The target is uS8, a protein of the bacterial small ribosomal subunit. The site is made mostly of loops, with a hydrophobic patch flanked by charged side chains and exposed backbone.

Target sequence: MDSLSDLLTRIRNGVKSKKREINAPAFRLGIEVVKILKEEGYVKNYKVIDDKKQGILNVTLKYTEDNRSVISGLKRVSKPGCRIYCTKDEVPKVLDGLGLAVVSTSRGVMTGRACEEQGAGGEVLCSIW

The starting design is a helical minibinder of 65 residues: SPRRRIVAAMYRLRDSGGKYTMADVEEAMRLLAEFEKVVGDDEDAKTLRDYAERMLEAMAWELSQ

Predicted starting complex, target first:
């Protein structure tokens, strides 16, 4: 299982179990994805804990008042062995555009909406809704 | 259509930059109730309904703080 798939699985399992937070090994792409999740309102916060090794990516999960997860689903799109790319005109729409597509571009990791605004394409990493 | 109306309302809330009111959220909830009537057994529509409900409830909770 690649690192991004592992991170997404830990988040998915954490929300299903109603955990306050989850930990995953820190890596650059994972931090960028979680940063977007925080900016888009899907997680409450994140931090990187220095364990004098790779580091730990700690993610504080977000719930409604009645303890339902703000995240409804997560899907890894591009995978090792089957990479998925888009042009600026082909950015996937998640839930009629209400959800989130995360795209790795030459200008950085950004949302599908930012890709359309900036005229950028790239590798479609994952979808969140 | 009810689907398009709830989607448009959700876009307006997101694009407001956090300046929406409880009245805005309550209007979107009414549109969601109309969409609920036509969801049926369509799994994609059910997913959209569940998403909108969770987001609107989260917004309402934040506004009540």
């Amino acid at each position: 299982m690649d690192s991004l798939s592992d991170l997404l699985t830990r988040i998915r399992n954490g929300v299903k179990s109603k955990k306050r937070e989850i930990n995953a090994p820190a890596f650059r792409l994972g931090i960028e994805v979680v940063k977007i999740l925080k900016e888009e309102g899907y997680v409450k916060n994140y931090k990187v804990i220095d364990d004098k090794k790779q580091g730990i990516l700690n993610v504080t999960l977000k719930y409604t008042e009645d303890n339902r997860s703000v995240i409804s689903g997560l899907k890894r799109v591009s995978k090792p062995g089957c990479r998925i790319y888009c042009t600026k005109d082909e950015v996937p729409k998640v839930l009629d555009g209400l959800g989130l597509a995360v795209v790795s571009t030459s200008r950085g990791v950004m949302t599908g909406r930012a890709c359309e605004e900036q005229g950028a394409g790239g590798e479609v990493l994952c979808s969140i809704w | 259509s009810p689907r398009r109306r709830i989607v448009a309302a959700m876009y307006r809330l997101r694009d407001s930059g956090g300046k929406y009111t409880m009245a805005d959220v309550e209007e979107a909830m009414r549109l969601l109730a109309e969409f609920e009537k036509v969801v049926g057994d369509d799994e994609d529509a059910k997913t959209l309904r569940d998403y909108a409900e969770r987001m609107l409830e989260a917004m309402a909770w934040e506004l009540s703080q």

Binder helix 1 lies against target D96, G97, L98 and R113. Helix 3 crosses target L95, L98, W129 and Y42 and continues along the target loop from K62 to V70. Every effect on binding described here comes from a computed score for a modelled structure, with nothing measured in the laboratory. Each trial edits the parent, meaning the best design so far.

## Trial 1: V7L

Binder V7, which rests against target D96 and L98, becomes leucine. Predicted affinity is about the same, and the parent stays. Leucine touches the same residues, so its extra carbon seems to add little.

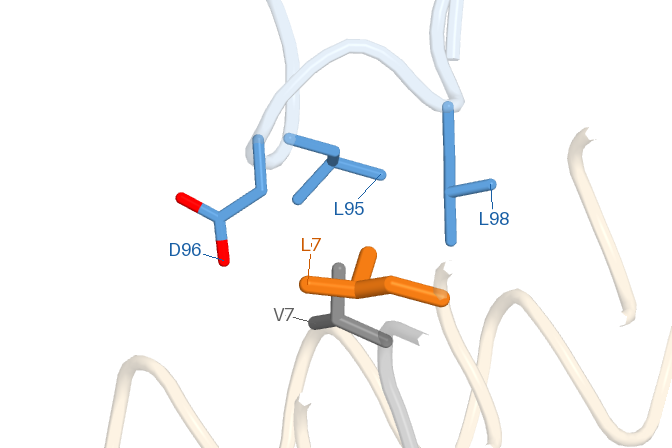
V7L near target L95, D96 and L98, with the old side chain gray, the new one orange and target residues blue. Only one of the repeated predictions is pictured each time, with dashes for its possible hydrogen bonds; the text follows the consensus of the predictions, so the two can differ.

## Trial 2: Y11K

Binder Y11 hydrogen-bonds to the backbone of target D96 and lies on G97 and L98. With lysine here, the modelled interaction gets stronger, and the edit is kept. Lysine makes the same contacts, so they do not explain the gain, though its positive charge may suit the acidic D96.

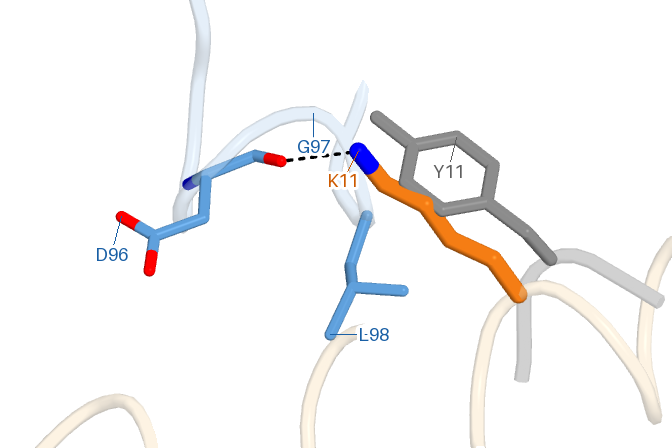
Y11K beside target D96, G97 and L98.

## Trial 3: Y51L and R54W

Binder Y51 sits against target L95, L98 and W129 and hydrogen-bonds to the L98 backbone, while binder R54 bonds to the backbone of target S69. Changing them to leucine and tryptophan leaves predicted affinity level, and neither edit is kept. L51 retains only target W129, but W54 spreads over target T64, R68 and V70, so a gain may be offsetting a loss.

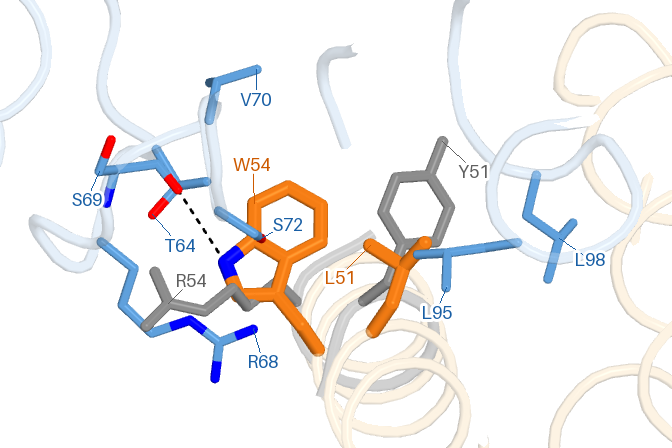
R54W and Y51L with target T64, R68, S69, V70, S72, L95 and L98.

## Trial 4: Y51Q

Glutamine replaces binder Y51 on the target's hydrophobic patch. The variant is a poorer predicted binder and is dropped. Q51 hydrogen-bonds to target S72 and the V70 backbone and still touches L95 and W129, but loses L98. The new polar bonds apparently do not make up for the ring's fit.

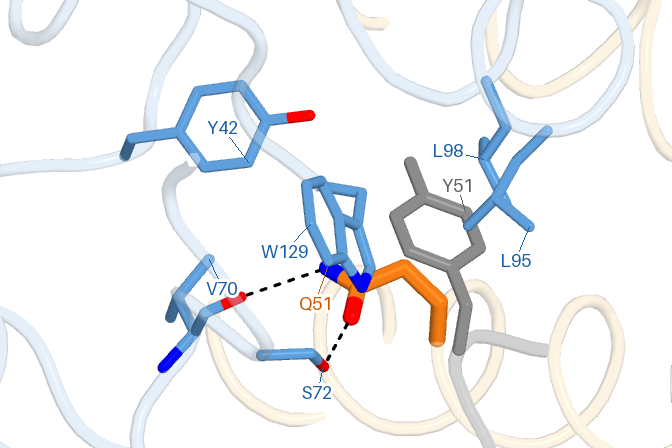
Y51Q among target Y42, V70, S72, L95, L98 and W129.

## Trial 5: A58S

Binder A58, which only grazes target T64, becomes serine. The modelled interaction hardly changes, so alanine stays. The hydroxyl hydrogen-bonds to target K62, perhaps gaining little over a bond to water.

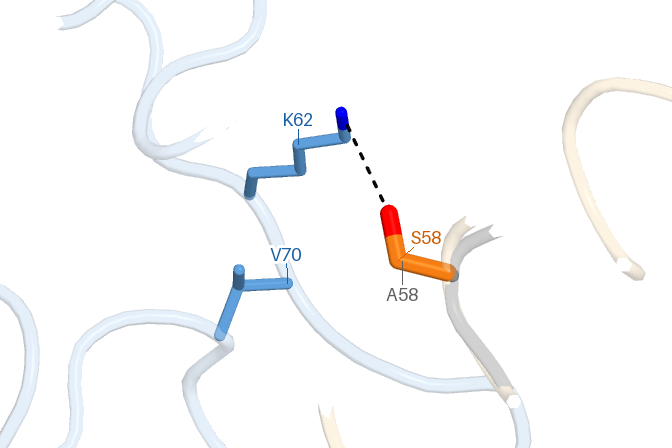
A58S near target K62 and V70, with the parent overlaid on the new pose.

## Trial 6: K11Q

Binder K11 bonds to the target D96 backbone and lies along G97 and L98. With glutamine in its place, predicted affinity falls, and lysine is retained. Q11 loses the bond and only brushes target D96 and L98, probably because it is too short.

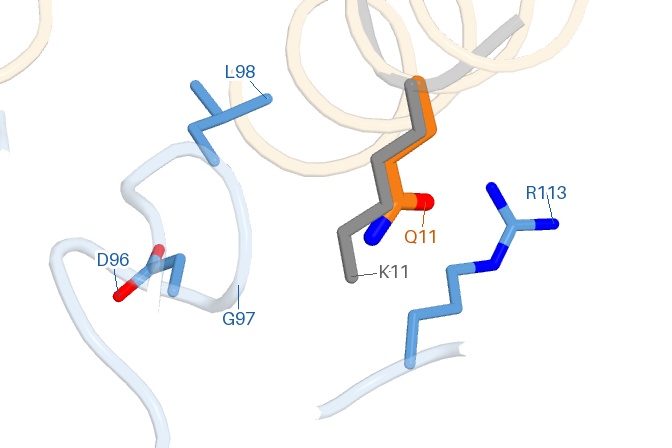
K11Q near target D96, G97, L98 and R113, with the parent overlaid on the new pose.

## Trial 7: V7L, E53W and E57D

In the parent, V7 touches target D96 and L98, E53 skims target R68, and E57 forms a salt bridge with R68 close to target D66. The triple variant is inferior by the score and is discarded. It cannot be placed reliably on the target, so contacts offer no explanation. V7L alone was neutral, which casts suspicion on the other edits or the combination.

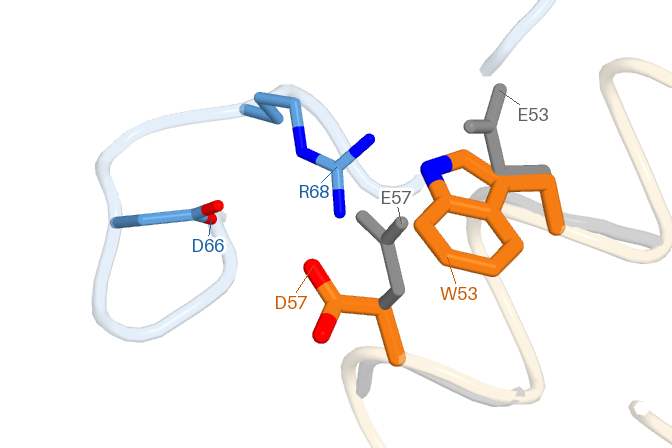
E57D and E53W near target D66 and R68, with the variant overlaid on the parent's pose.

## Trial 8: R14F, T47W and Y51L

Binder R14 bonds to the backbone of target G97 near R113, binder T47 touches target L95, and binder Y51 covers the hydrophobic patch. With all three replaced, predicted affinity is far lower, and the parent stands. The variant's position is uncertain. Lost backbone bonds or a crowded tryptophan could contribute, but no edit can be singled out.

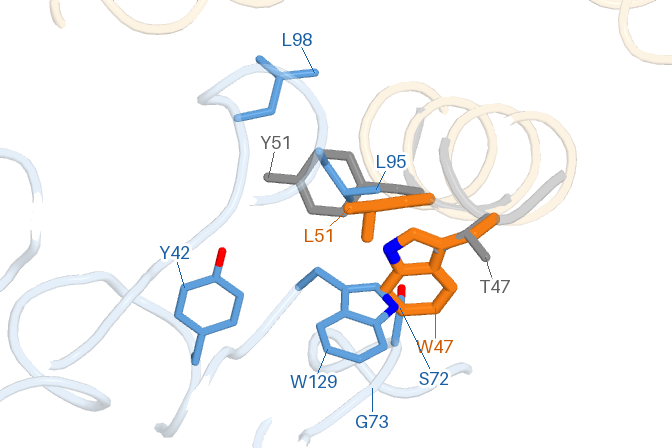
Y51L and T47W near target Y42, S72, G73, L95, L98 and W129, with the variant overlaid on the parent's pose.

## Trial 9: K11Y and W61L

Binder K11, on the target's D96 to L98 loop, returns to tyrosine, and binder W61, against target E65, becomes leucine. The modelled interaction gets weaker, so both edits are dropped. Y11 keeps lysine's contacts, while L61 scarcely reaches target Y63 and E65. Undoing trial 2 could be enough to explain the loss.

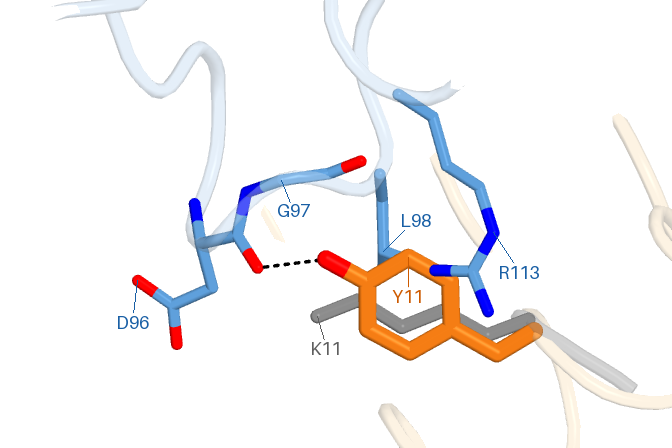
K11Y near target D96, G97, L98 and R113, with the parent overlaid on the new pose.

## Trial 10: T47L

Leucine replaces binder T47, which leans on target L95. The score rates the two designs about equal, and threonine stays. L47 also meets only L95, suggesting that extra hydrophobic surface finds little use here.

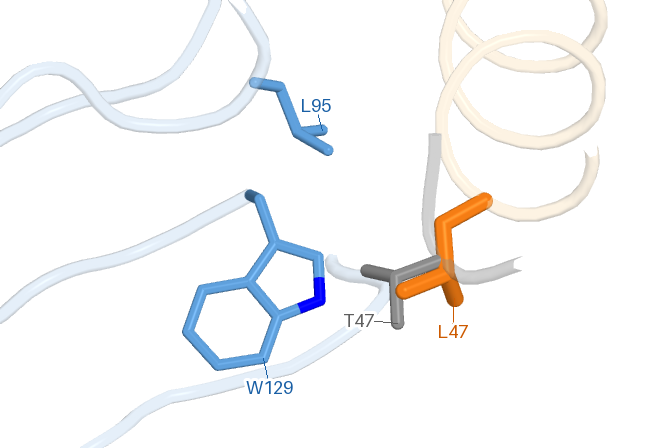
T47L beside target L95 and W129.

## Trial 11: R14Q and Y51I

Binder R14 and Y51 bond to the target backbone at G97 and L98 respectively, and the tyrosine also covers the hydrophobic patch. With glutamine and isoleucine there, the design is a far poorer predicted binder and is set aside. No dependable pose emerges. Short, branched isoleucine may fit the patch badly, but its effect is not isolated.

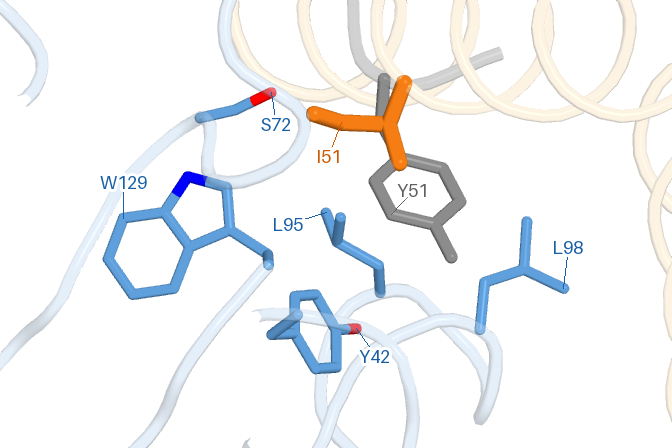
Y51I among target Y42, S72, L95, L98 and W129.

## Trial 12: M55R

Binder M55, which has no consistent target contact in the parent, becomes arginine. Predicted affinity rises sharply, making this the new parent. R55 lies against target Y42 and hydrogen-bonds to it and to the E40 backbone. Its long stem and hydrogen-donating tip probably turn an idle position into an anchor.

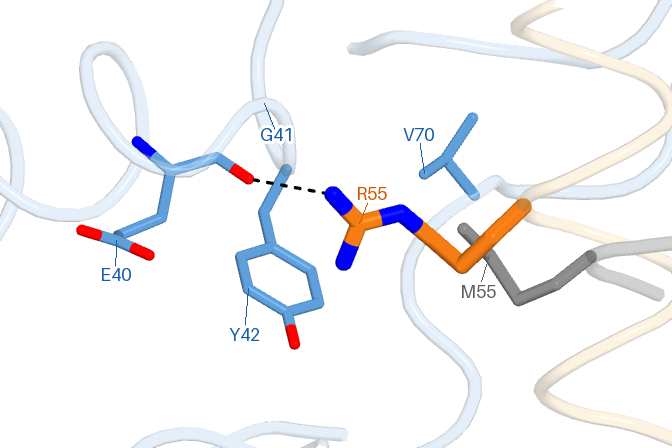
M55R with target E40, G41, Y42 and V70.

## Trial 13: D15F and E53Q

Binder D15 and E53 form salt bridges with target R113 and R68 respectively. With phenylalanine and glutamine instead, predicted affinity is lower, so the acids stay. The new side chains touch the same arginines, and binder R14 shifts to pair with target E40. Losing the original salt bridges is the likely cost, though their shares are unknown.

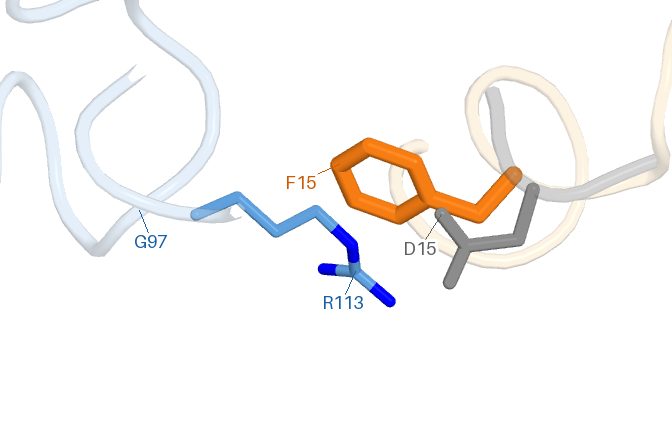
D15F beside target G97 and R113.

## Trial 14: A52I

Binder A52, without a lasting target contact, becomes isoleucine. Predicted affinity holds steady, and the edit is not kept. I52 reaches target L98, but that contact seems to add little by itself.

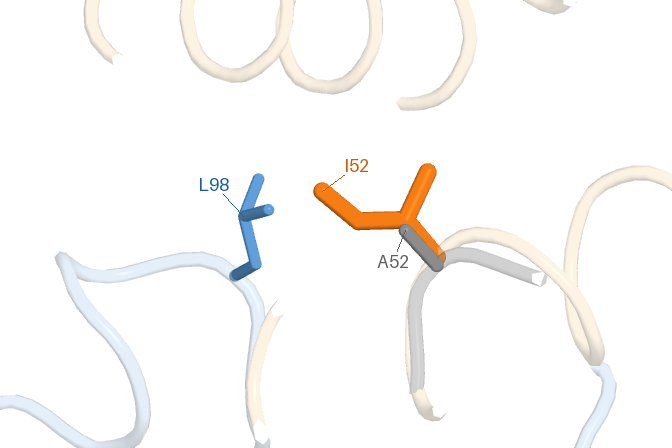
A52I beside target L98.

## Trial 15: T47Q

Glutamine replaces binder T47 against target L95. The variant is a comparable predicted binder, leaving the parent in place. Q47 touches L95 as threonine and leucine do, so the position appears to tolerate both polar and nonpolar side chains.

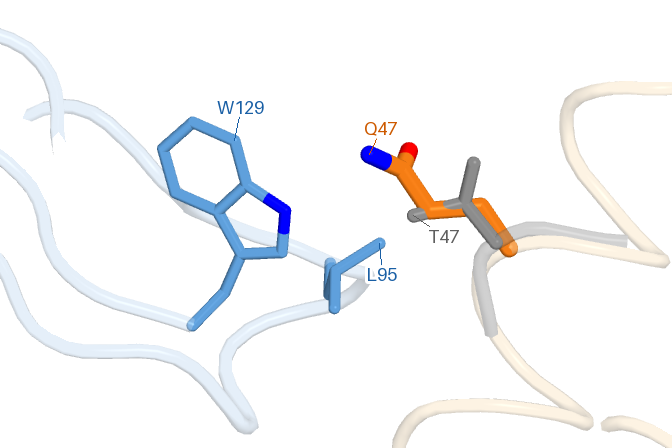
T47Q beside target L95 and W129.

## Trial 16: E57S and W61L

Binder E57 touches target T64 and pairs with R68 near the acidic D66, while binder W61 rests on target E65. The variant with serine and leucine is superior by the score and becomes the parent. S57 still touches target T64, and L61 target E65. Relief from repulsion by D66 may outweigh the lost salt bridge, although neither edit is tested alone.

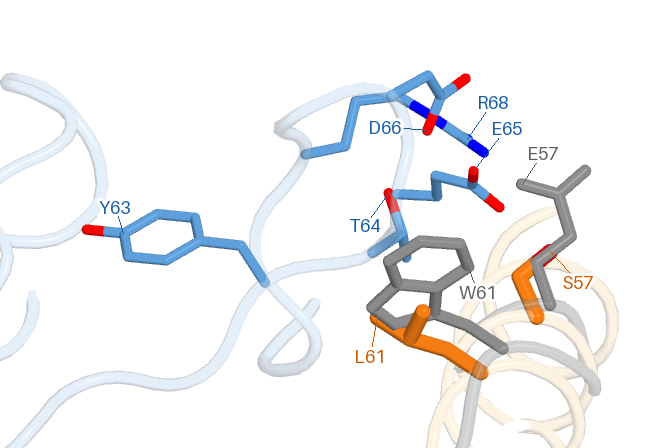
E57S and W61L along target Y63, T64, E65, D66 and R68.

## Trial 17: R55F

Binder R55, hydrogen-bonded to target Y42 and the E40 backbone, becomes phenylalanine. Predicted affinity falls, and arginine stays. The ring contacts target G41, Y42 and V70 but cannot make those bonds, suggesting that arginine contributes more than bulk.

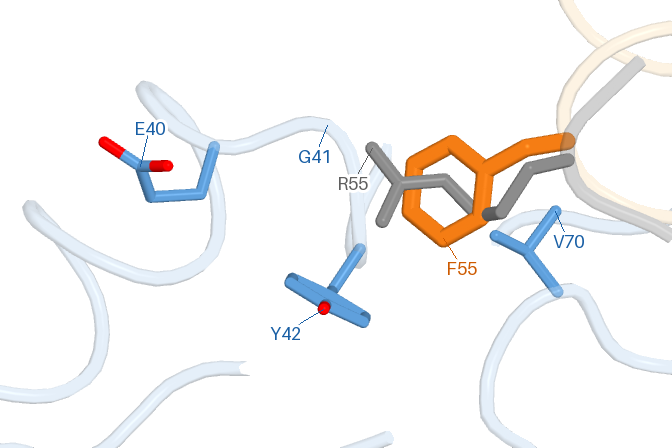
R55F with target E40, G41, Y42 and V70.

## Trial 18: Y51F, R55F and S57E

In the parent, Y51 bonds to target Y42 and the L98 backbone, R55 bonds to target Y42 and the E40 backbone, and S57 touches target T64. With all three edits, the modelled interaction gets much weaker, and none is kept. Both phenylalanines pack without those bonds, and E57 again sits near target D66. The loss exceeds that of R55F alone, implicating the missing hydroxyl, the restored charge or both.

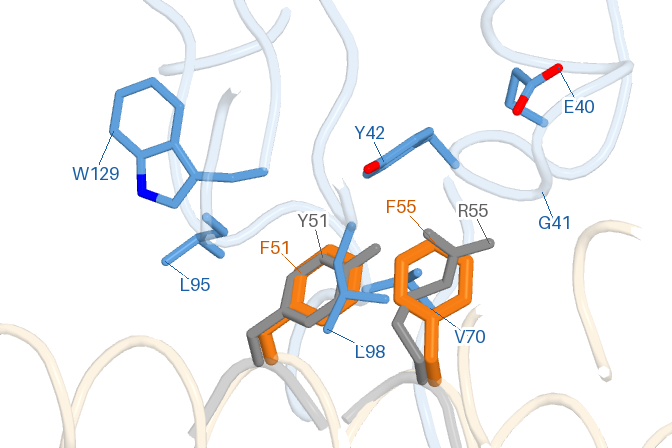
Y51F and R55F among target E40, G41, Y42, V70, L95, L98 and W129.

## Trial 19: R14Q, T47Q and A52I

Binder R14 bonds to the target G97 backbone while pressing against the like-charged R113. Binder T47 touches target L95, and binder A52 has no regular partner. The triple variant is a better predicted binder and is kept. Q14 bonds to the target L98 backbone, Q47 stays on target L95, and I52 meets L98. T47Q and A52I were each neutral in an earlier parent, so removing repulsion at position 14 is a plausible cause, but the edits may act together.

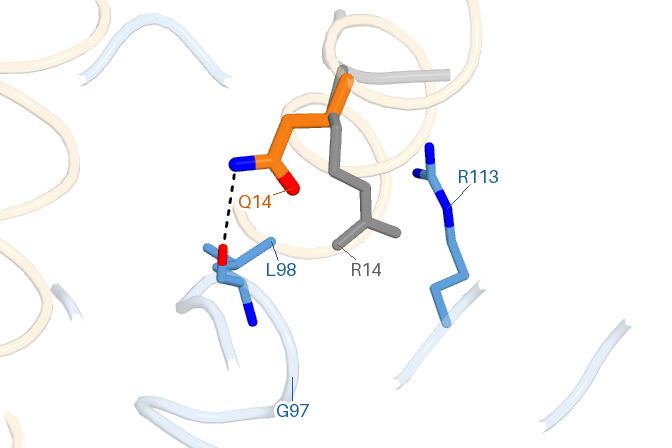
R14Q near target G97, L98 and R113.

## The resulting design

The best design comes from trial 19 and carries Y11K, R14Q, T47Q, A52I, M55R, E57S and W61L. Its predicted affinity is far higher than that of the start, and its interface is modelled with confidence.

Final sequence: SPRRRIVAAMKRLQDSGGKYTMADVEEAMRLLAEFEKVVGDDEDAKQLRDYIERRLSAMALELSQ

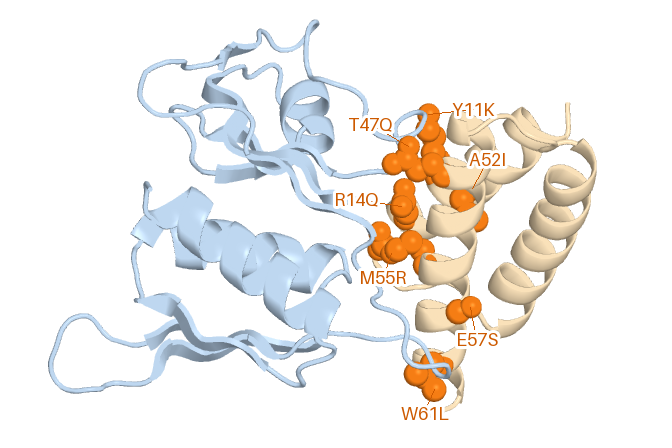
The whole final complex, with the target pale blue, the binder pale orange and side chains that differ from the start as orange spheres.

## What uS8 wants from a binder

At the centre of the site, the predictions favor side chains that both pack and hydrogen-bond. Arginine at binder position 55, reaching target Y42 and the E40 backbone, gives the largest gain. Tyrosine at 51 covers target L95, L98 and W129 while bonding to Y42 and the L98 backbone. Every variant lacking it scores worse, except the one pairing Y51L with R54W. At binder position 11, lysine is preferred to tyrosine or glutamine.

Around the edges, the predictions seem to favor matching the target's charges, though this evidence comes from combined edits. That means acids at binder positions 15 and 53, facing target R113 and R68, and neutral residues at binder 14 and 57, beside target R113 and D66. The modest single edits at binder 7, 47, 52 and 58 matter little. The main things to avoid are purely hydrophobic replacements for the central hydrogen-bonding residues, removing both of those acids together, and placing like charges next to the target's own.